Substitutions in a minibinder against a GFA family protein

The target was a GFA family protein from Alphaproteobacteria.

Target sequence: MSKIEGGCLCGSIRYTSDTDPVMVVNCYCENCRKNSGSTHSFNLGMPFGSVTVTGDTIATYVDTTGASGQPFNRHFCSNCGTHFRSEGPAYEGIEMIKGGTLDNPEPFAPVAHIWCEQKLSWVSVPEGAPTFPRNPQ

Starting binder sequence: QHHRSAEAKQRAALRAALRWPLIFAIAMLEARAEDGDVDPDEAEADRRFMRRLRRMLRAVDELFLKLNQ

All structures and outcomes described here are computed predictions, untested by experiment.

In trial 1, engineering Ala13→Met, Ala16→Lys and Ala17→Leu into the starting binder, the first incumbent, loosened predicted binding. On the binder's first helix, Ala13 had rested against target Pro47 and Phe48, Ala16 had met target Ile94, and Ala17 had grazed target Val22. The variant could not be placed reliably, perhaps because the longer side chains crowded this surface.

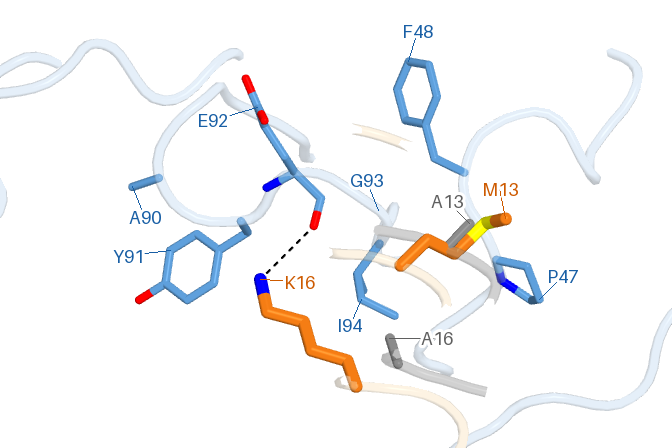
Ala13→Met and Ala16→Lys near target Pro47, Phe48 and Ile94, with old side chains gray, new ones orange and target residues blue. Throughout, dashed lines are the polar contacts of just the one model drawn; some don't hold up in repeat predictions, and the text doesn't count them.

Trial 2 introduced Glu7→Ala, Lys9→Arg and Ala31→Gln, which left predicted affinity about the same, so the incumbent stayed. Binder position 7 made no steady contact either way, arginine kept lysine's contact with target Phe48, and Gln31 settled against target Gly128. Binder Arg4 gained a salt bridge to target Glu92, while Ala13 lost target Phe48.

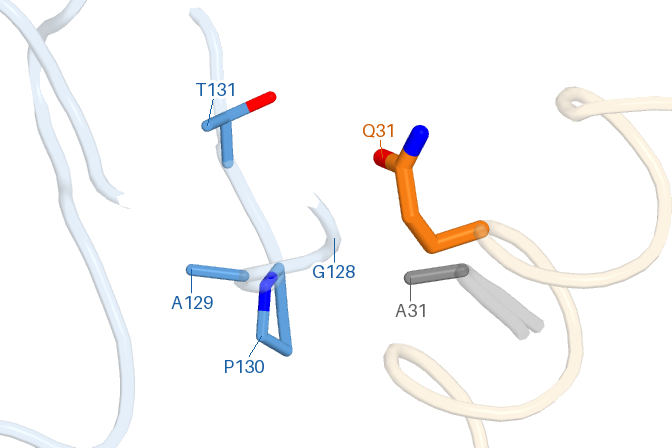
Ala31→Gln beside target Gly128, Ala129, Pro130 and Thr131.

With Ala17→Trp, Ile23→Ser and Ala27→Ile in trial 3, the binder was predicted to bind less tightly. Its Ala27 had lain against target Pro130 and Phe132, and its Ile23 had brushed target Pro136 and Gln137. No dependable arrangement emerged, leaving the cause unresolved.

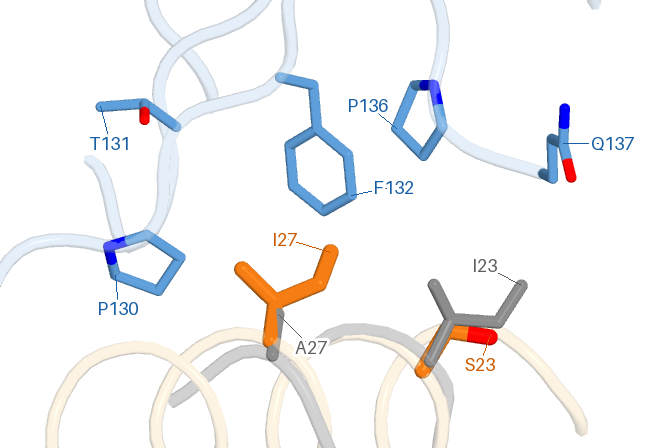
Ala27→Ile and Ile23→Ser, overlaid on the earlier design's pose, near target Pro130, Phe132 and Pro136.

Engineered into the incumbent in trial 4, Ala16→His tightened predicted binding and was carried forward. Histidine kept the contact with target Ile94 and added a hydrogen bond to the backbone of target Glu92, suggesting that this site suited a ring able to do both. Elsewhere, binder Ala17 engaged target Val22, Ile23 met target Phe132, and Arg19 hydrogen-bonded to the backbone of target Gln137. Binder Ala13 and Trp20 lost target Phe48 and Pro136, respectively.

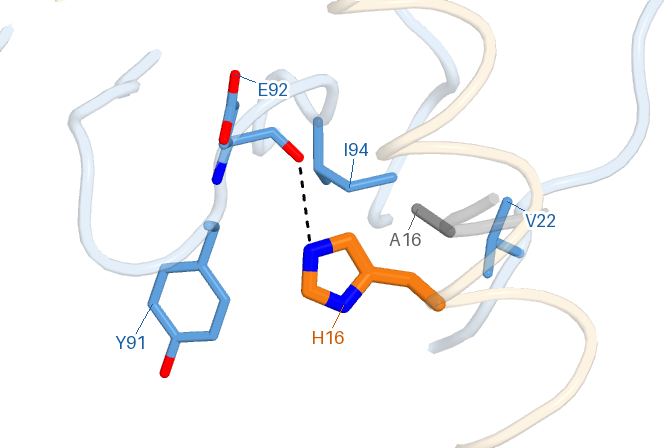
Ala16→His among target Val22, Tyr91, Glu92 and Ile94.

Trial 5 paired Gln1→Thr with Ala12→His and lowered predicted affinity. Binder position 1, in a loop, had no steady contact before or after, and His12 lay against target Glu92 as alanine had. The contacts did not explain the decline.

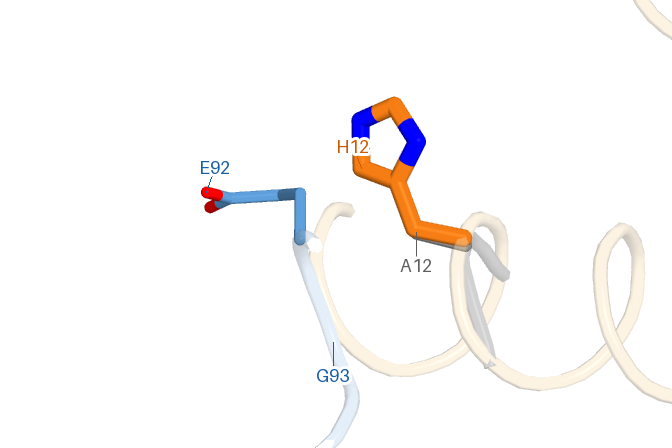
Ala12→His beside target Glu92 and Gly93.

With Lys9→Val, Ile23→His and Met28→Phe in trial 6, the binder was expected to bind far less tightly. The original residues had touched target Phe48, Phe132 and Pro130, respectively, and the variant had no trustworthy placement. Disturbing several nonpolar contacts at once may have been too costly.

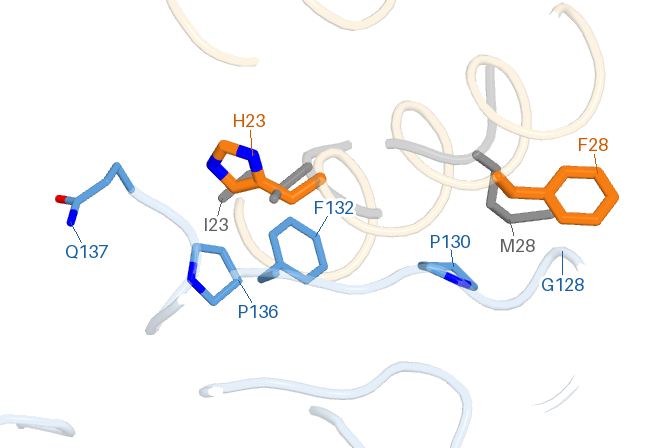
Ile23→His and Met28→Phe near target Pro130, Phe132 and Pro136.

Built into the incumbent in trial 7, Ala12→Thr greatly loosened predicted binding. Alanine had sat against target Glu92, whereas threonine gave no reliable complex. Threonine branches next to the backbone and favors helices less than alanine does. Together with trial 5, this suggested a position best served by a small helix-forming residue.

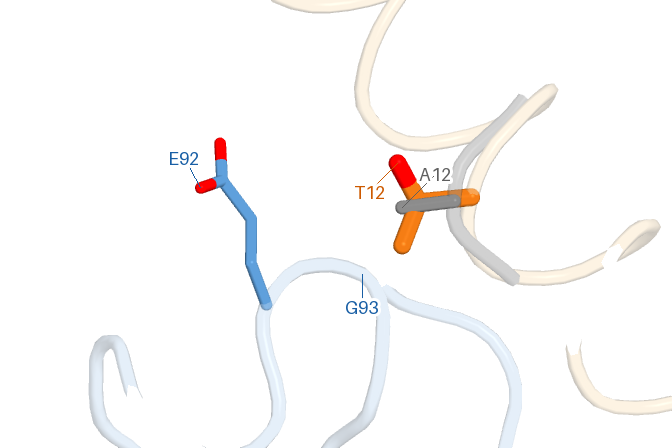
Ala12→Thr beside target Glu92 and Gly93.

Trial 8 combined Lys9→Arg with His16→Phe, which reduced computed affinity. Binder Arg9 still met target Phe48. Phe16 touched target Val22, Met23, Tyr91 and Ile94 but could not form histidine's hydrogen bond, and binder Trp20 shifted away from target Tyr91 and Ile94. Since Arg9 had appeared harmless in trial 2, the missing bond was a plausible cause, though not an isolated one.

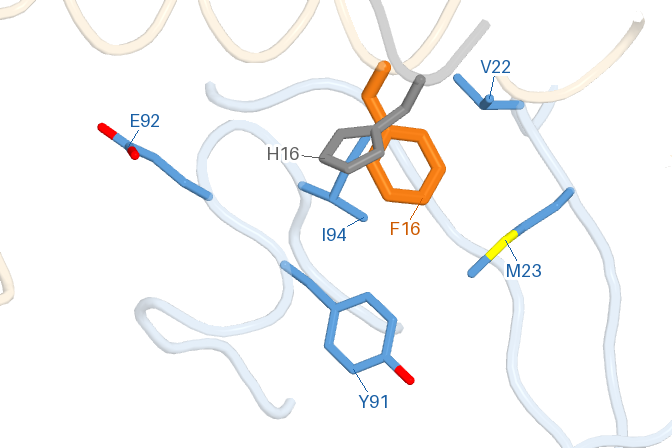
His16→Phe among target Val22, Met23, Tyr91, Glu92 and Ile94.

With His16→Ile alone in trial 9, the binder was predicted to hold the target far less tightly. Its placement became uncertain. Isoleucine offers neither a flat ring to lay against target Ile94 nor a side-chain donor for the Glu92 backbone, and its branching may have fitted poorly. Hydrophobicity alone seemed insufficient here.

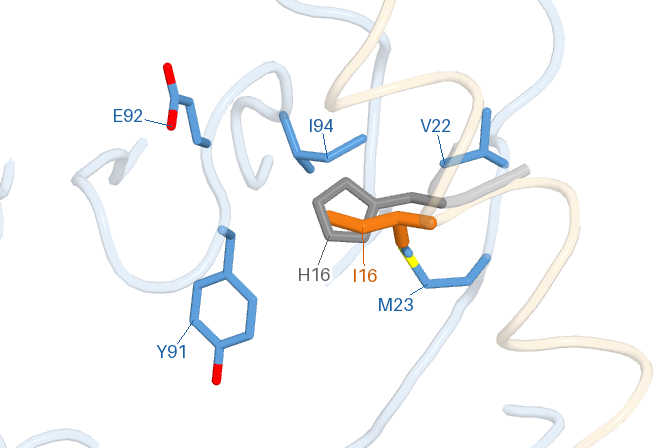
His16→Ile near target Tyr91, Glu92 and Ile94.

Trial 10 introduced Ile23→Gln, Ala27→Arg and Phe64→Tyr, and predicted affinity fell sharply. Binder Ile23 and Ala27 had both leaned on target Phe132, while Phe64, on the second helix, had no steady target contact. Without a credible model of the complex, the loss could not be assigned to any one substitution.

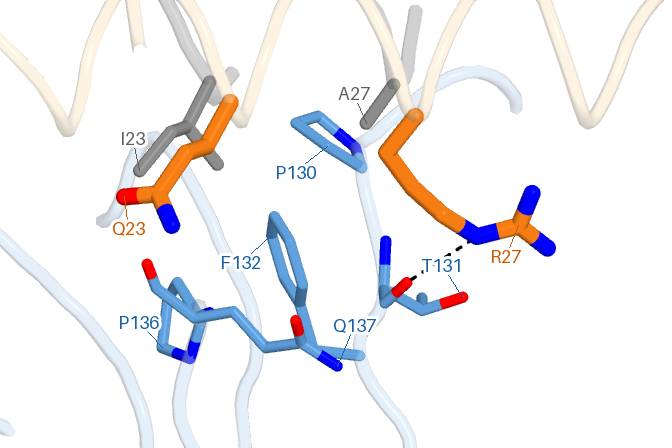
Ala27→Arg and Ile23→Gln near target Pro130, Thr131, Phe132 and Pro136.

Engineered together in trial 11, Arg4→Phe, Lys9→Asn and Ala12→Asn greatly weakened modelled binding. Binder Arg4 had lacked a steady partner, but Lys9 and Ala12 had met target Phe48 and Glu92. The variant could not be positioned with confidence. Asparagine, short, polar and a poor helix former, may have suited neither site.

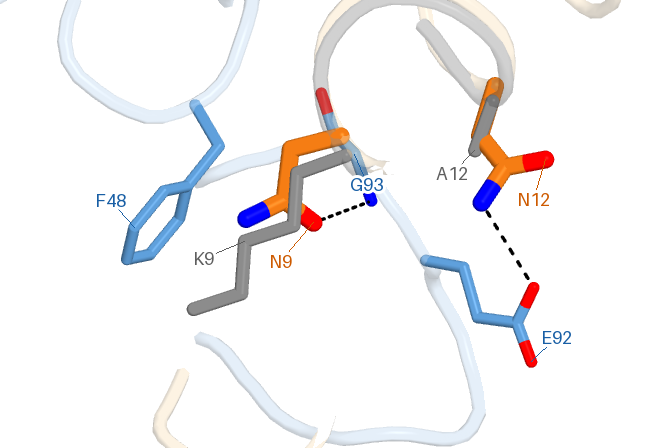
Lys9→Asn and Ala12→Asn near target Phe48, Glu92 and Gly93.

Trial 12 made Lys9→Arg, Ala13→Leu and Trp20→Ser, which steeply lowered predicted affinity. Binder Ala13 had nestled against target Pro47 and Gly93, and Trp20 had covered target Val22, Met23, Tyr91 and Ile94. No convincing complex remained. Leucine may have crowded the first site, or serine may have left the second patch bare.

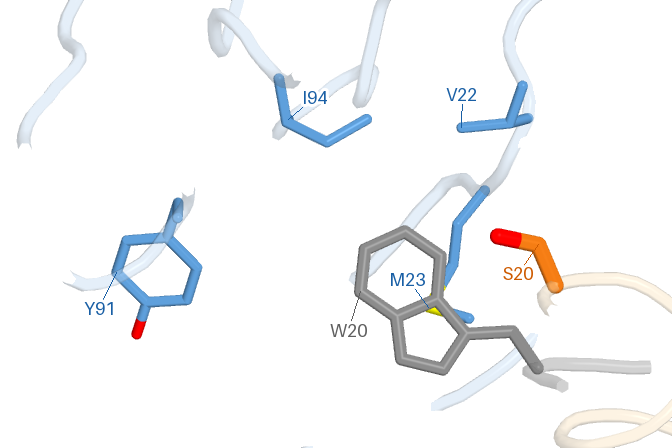
Trp20→Ser among target Val22, Met23, Tyr91 and Ile94.

With Ala6→Val, Lys9→Asp and Arg19→Ala in trial 13, the binder was expected to bind much less tightly. Its Ala6 and Lys9 had contacted target Phe48, and its Arg19 had bonded to the backbone of target Gln137. The new arrangement was uncertain, but alanine cannot supply that bond and aspartate lacks lysine's long nonpolar stem, so either might have contributed.

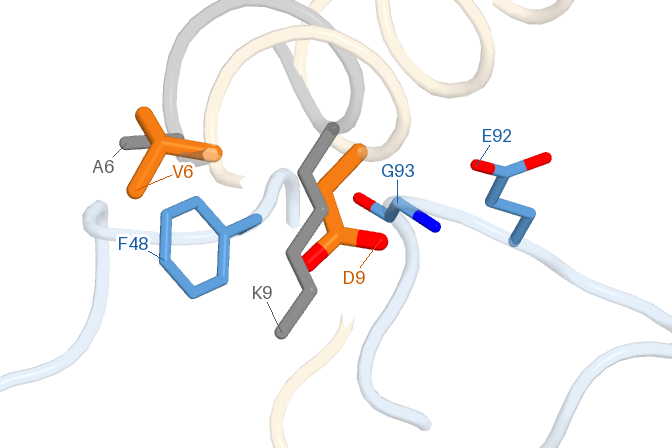
Lys9→Asp and Ala6→Val, overlaid on the earlier design's pose, near target Phe48, Glu92 and Gly93.

Placed in the incumbent in trial 14, Ala6→Trp and Phe24→Met roughly preserved predicted binding and were not kept. Binder Trp6 met target Phe48 as alanine had. Met24 retained target Val111 and Ala112 and reached Pro130, but gave up Met23, Phe132 and Pro136. An aromatic ring therefore seemed dispensable at binder position 24.

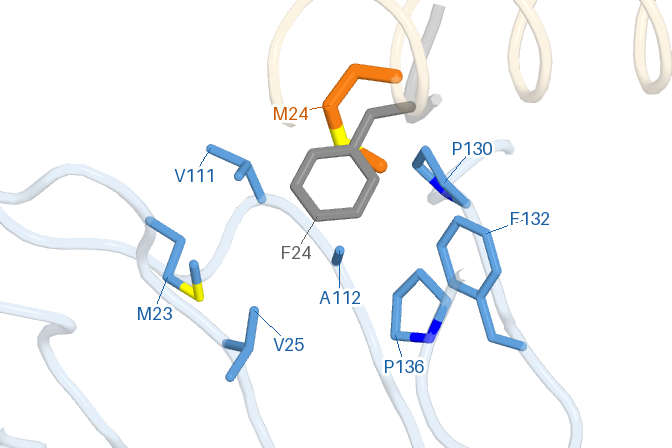
Phe24→Met near target Met23, Val111, Ala112, Pro130 and Phe132.

Trial 15 paired Gln10→Arg with Phe24→Ile, raising predicted affinity, and both were carried forward. Binder Arg10 lay against target Phe48, which glutamine had only grazed. Ile24 made much lighter contact than phenylalanine, skimming target Ala112, Pro130 and Phe132, while binder Trp20 exchanged target Tyr91 and Ile94 for Val25 and Pro136. The gain could have come from arginine's longer reach or from the resettled tryptophan.

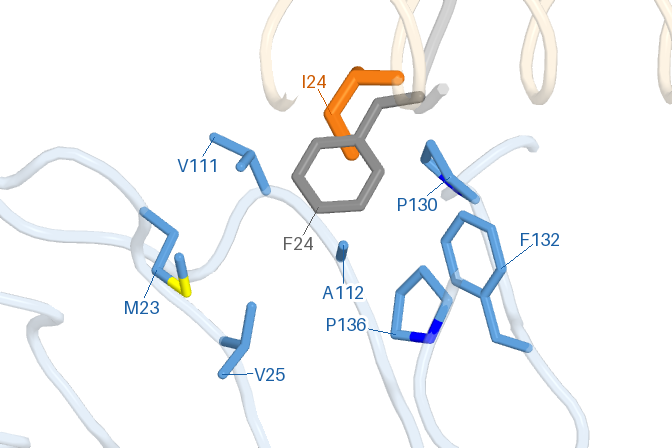
Phe24→Ile near target Val25, Ala112, Pro130, Phe132 and Pro136.

With Trp20→Leu in trial 16, the binder was predicted to bind far less tightly. Tryptophan had spanned target Val22, Met23, Val25, Ala112 and Pro136, whereas leucine reached only Met23. Binder Arg10 also lost target Phe48, and new contacts from binder Ile23 and Ile24 did not compensate. This broad nonpolar patch apparently needed the large indole ring.

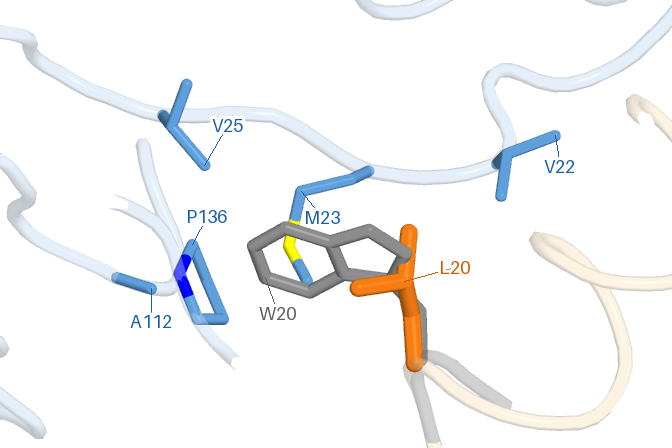
Trp20→Leu among target Val22, Met23, Val25, Ala112 and Pro136.

Engineered into the incumbent in trial 17, Ala27→Arg, Ala31→Gln and Asp35→Arg tightened predicted binding and were retained. Binder Arg27 kept alanine's contacts with target Pro130 and Phe132 and added a hydrogen bond to the Thr131 backbone. Binder position 31, previously without a steady partner, now rested on target Pro130 and hydrogen-bonded to the Ala129 and Thr131 backbones and the Thr131 side chain. Arg35 only brushed target Gly128, and binder Ile24 gained target Val111.

The bonds to this target loop probably explained the gain, although no substitution was tested alone. Arg27 had also been present in trial 10, which hinted that the earlier loss arose from its companions, perhaps Ile23→Gln, or from the different background.

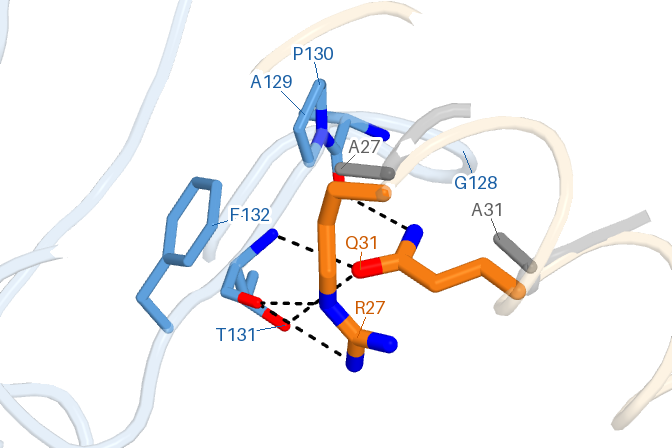
Ala27→Arg and Ala31→Gln along target Gly128 to Phe132.

The design from trial 17 was the best overall, with predicted binding far better than at the start. It carried Gln10→Arg, Ala16→His, Phe24→Ile, Ala27→Arg, Ala31→Gln and Asp35→Arg.

Final binder sequence: QHHRSAEAKRRAALRHALRWPLIIAIRMLEQRAERGDVDPDEAEADRRFMRRLRRMLRAVDELFLKLNQ

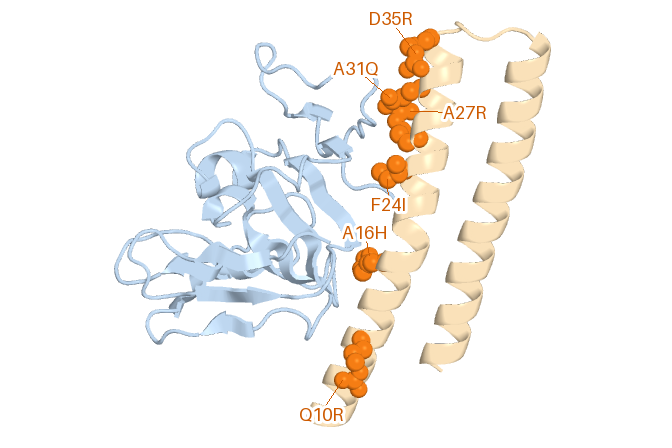
The whole final complex, with the target pale blue, the binder pale orange and side chains that differ from the start as orange spheres.

The predictions favored an interface carried by the binder's first helix. At its center, Trp20 covered the nonpolar patch around target Met23, and His16 combined contact with target Ile94 and a bond to the Glu92 backbone. Single substitutions supported these choices, as well as alanine at binder position 12. Combined substitutions pointed less firmly to long side chains at binder positions 9 and 10 against target Phe48, a small residue at 13, arginine at 19, and nonpolar residues at 23 and 24. They also favored long hydrogen-bond donors at 27 and 31, facing the loop around target Thr131. The changes to avoid were shrinking the binder's Trp20, replacing His16 with a purely hydrophobic residue, and enlarging Ala12 or, less certainly, Ala13.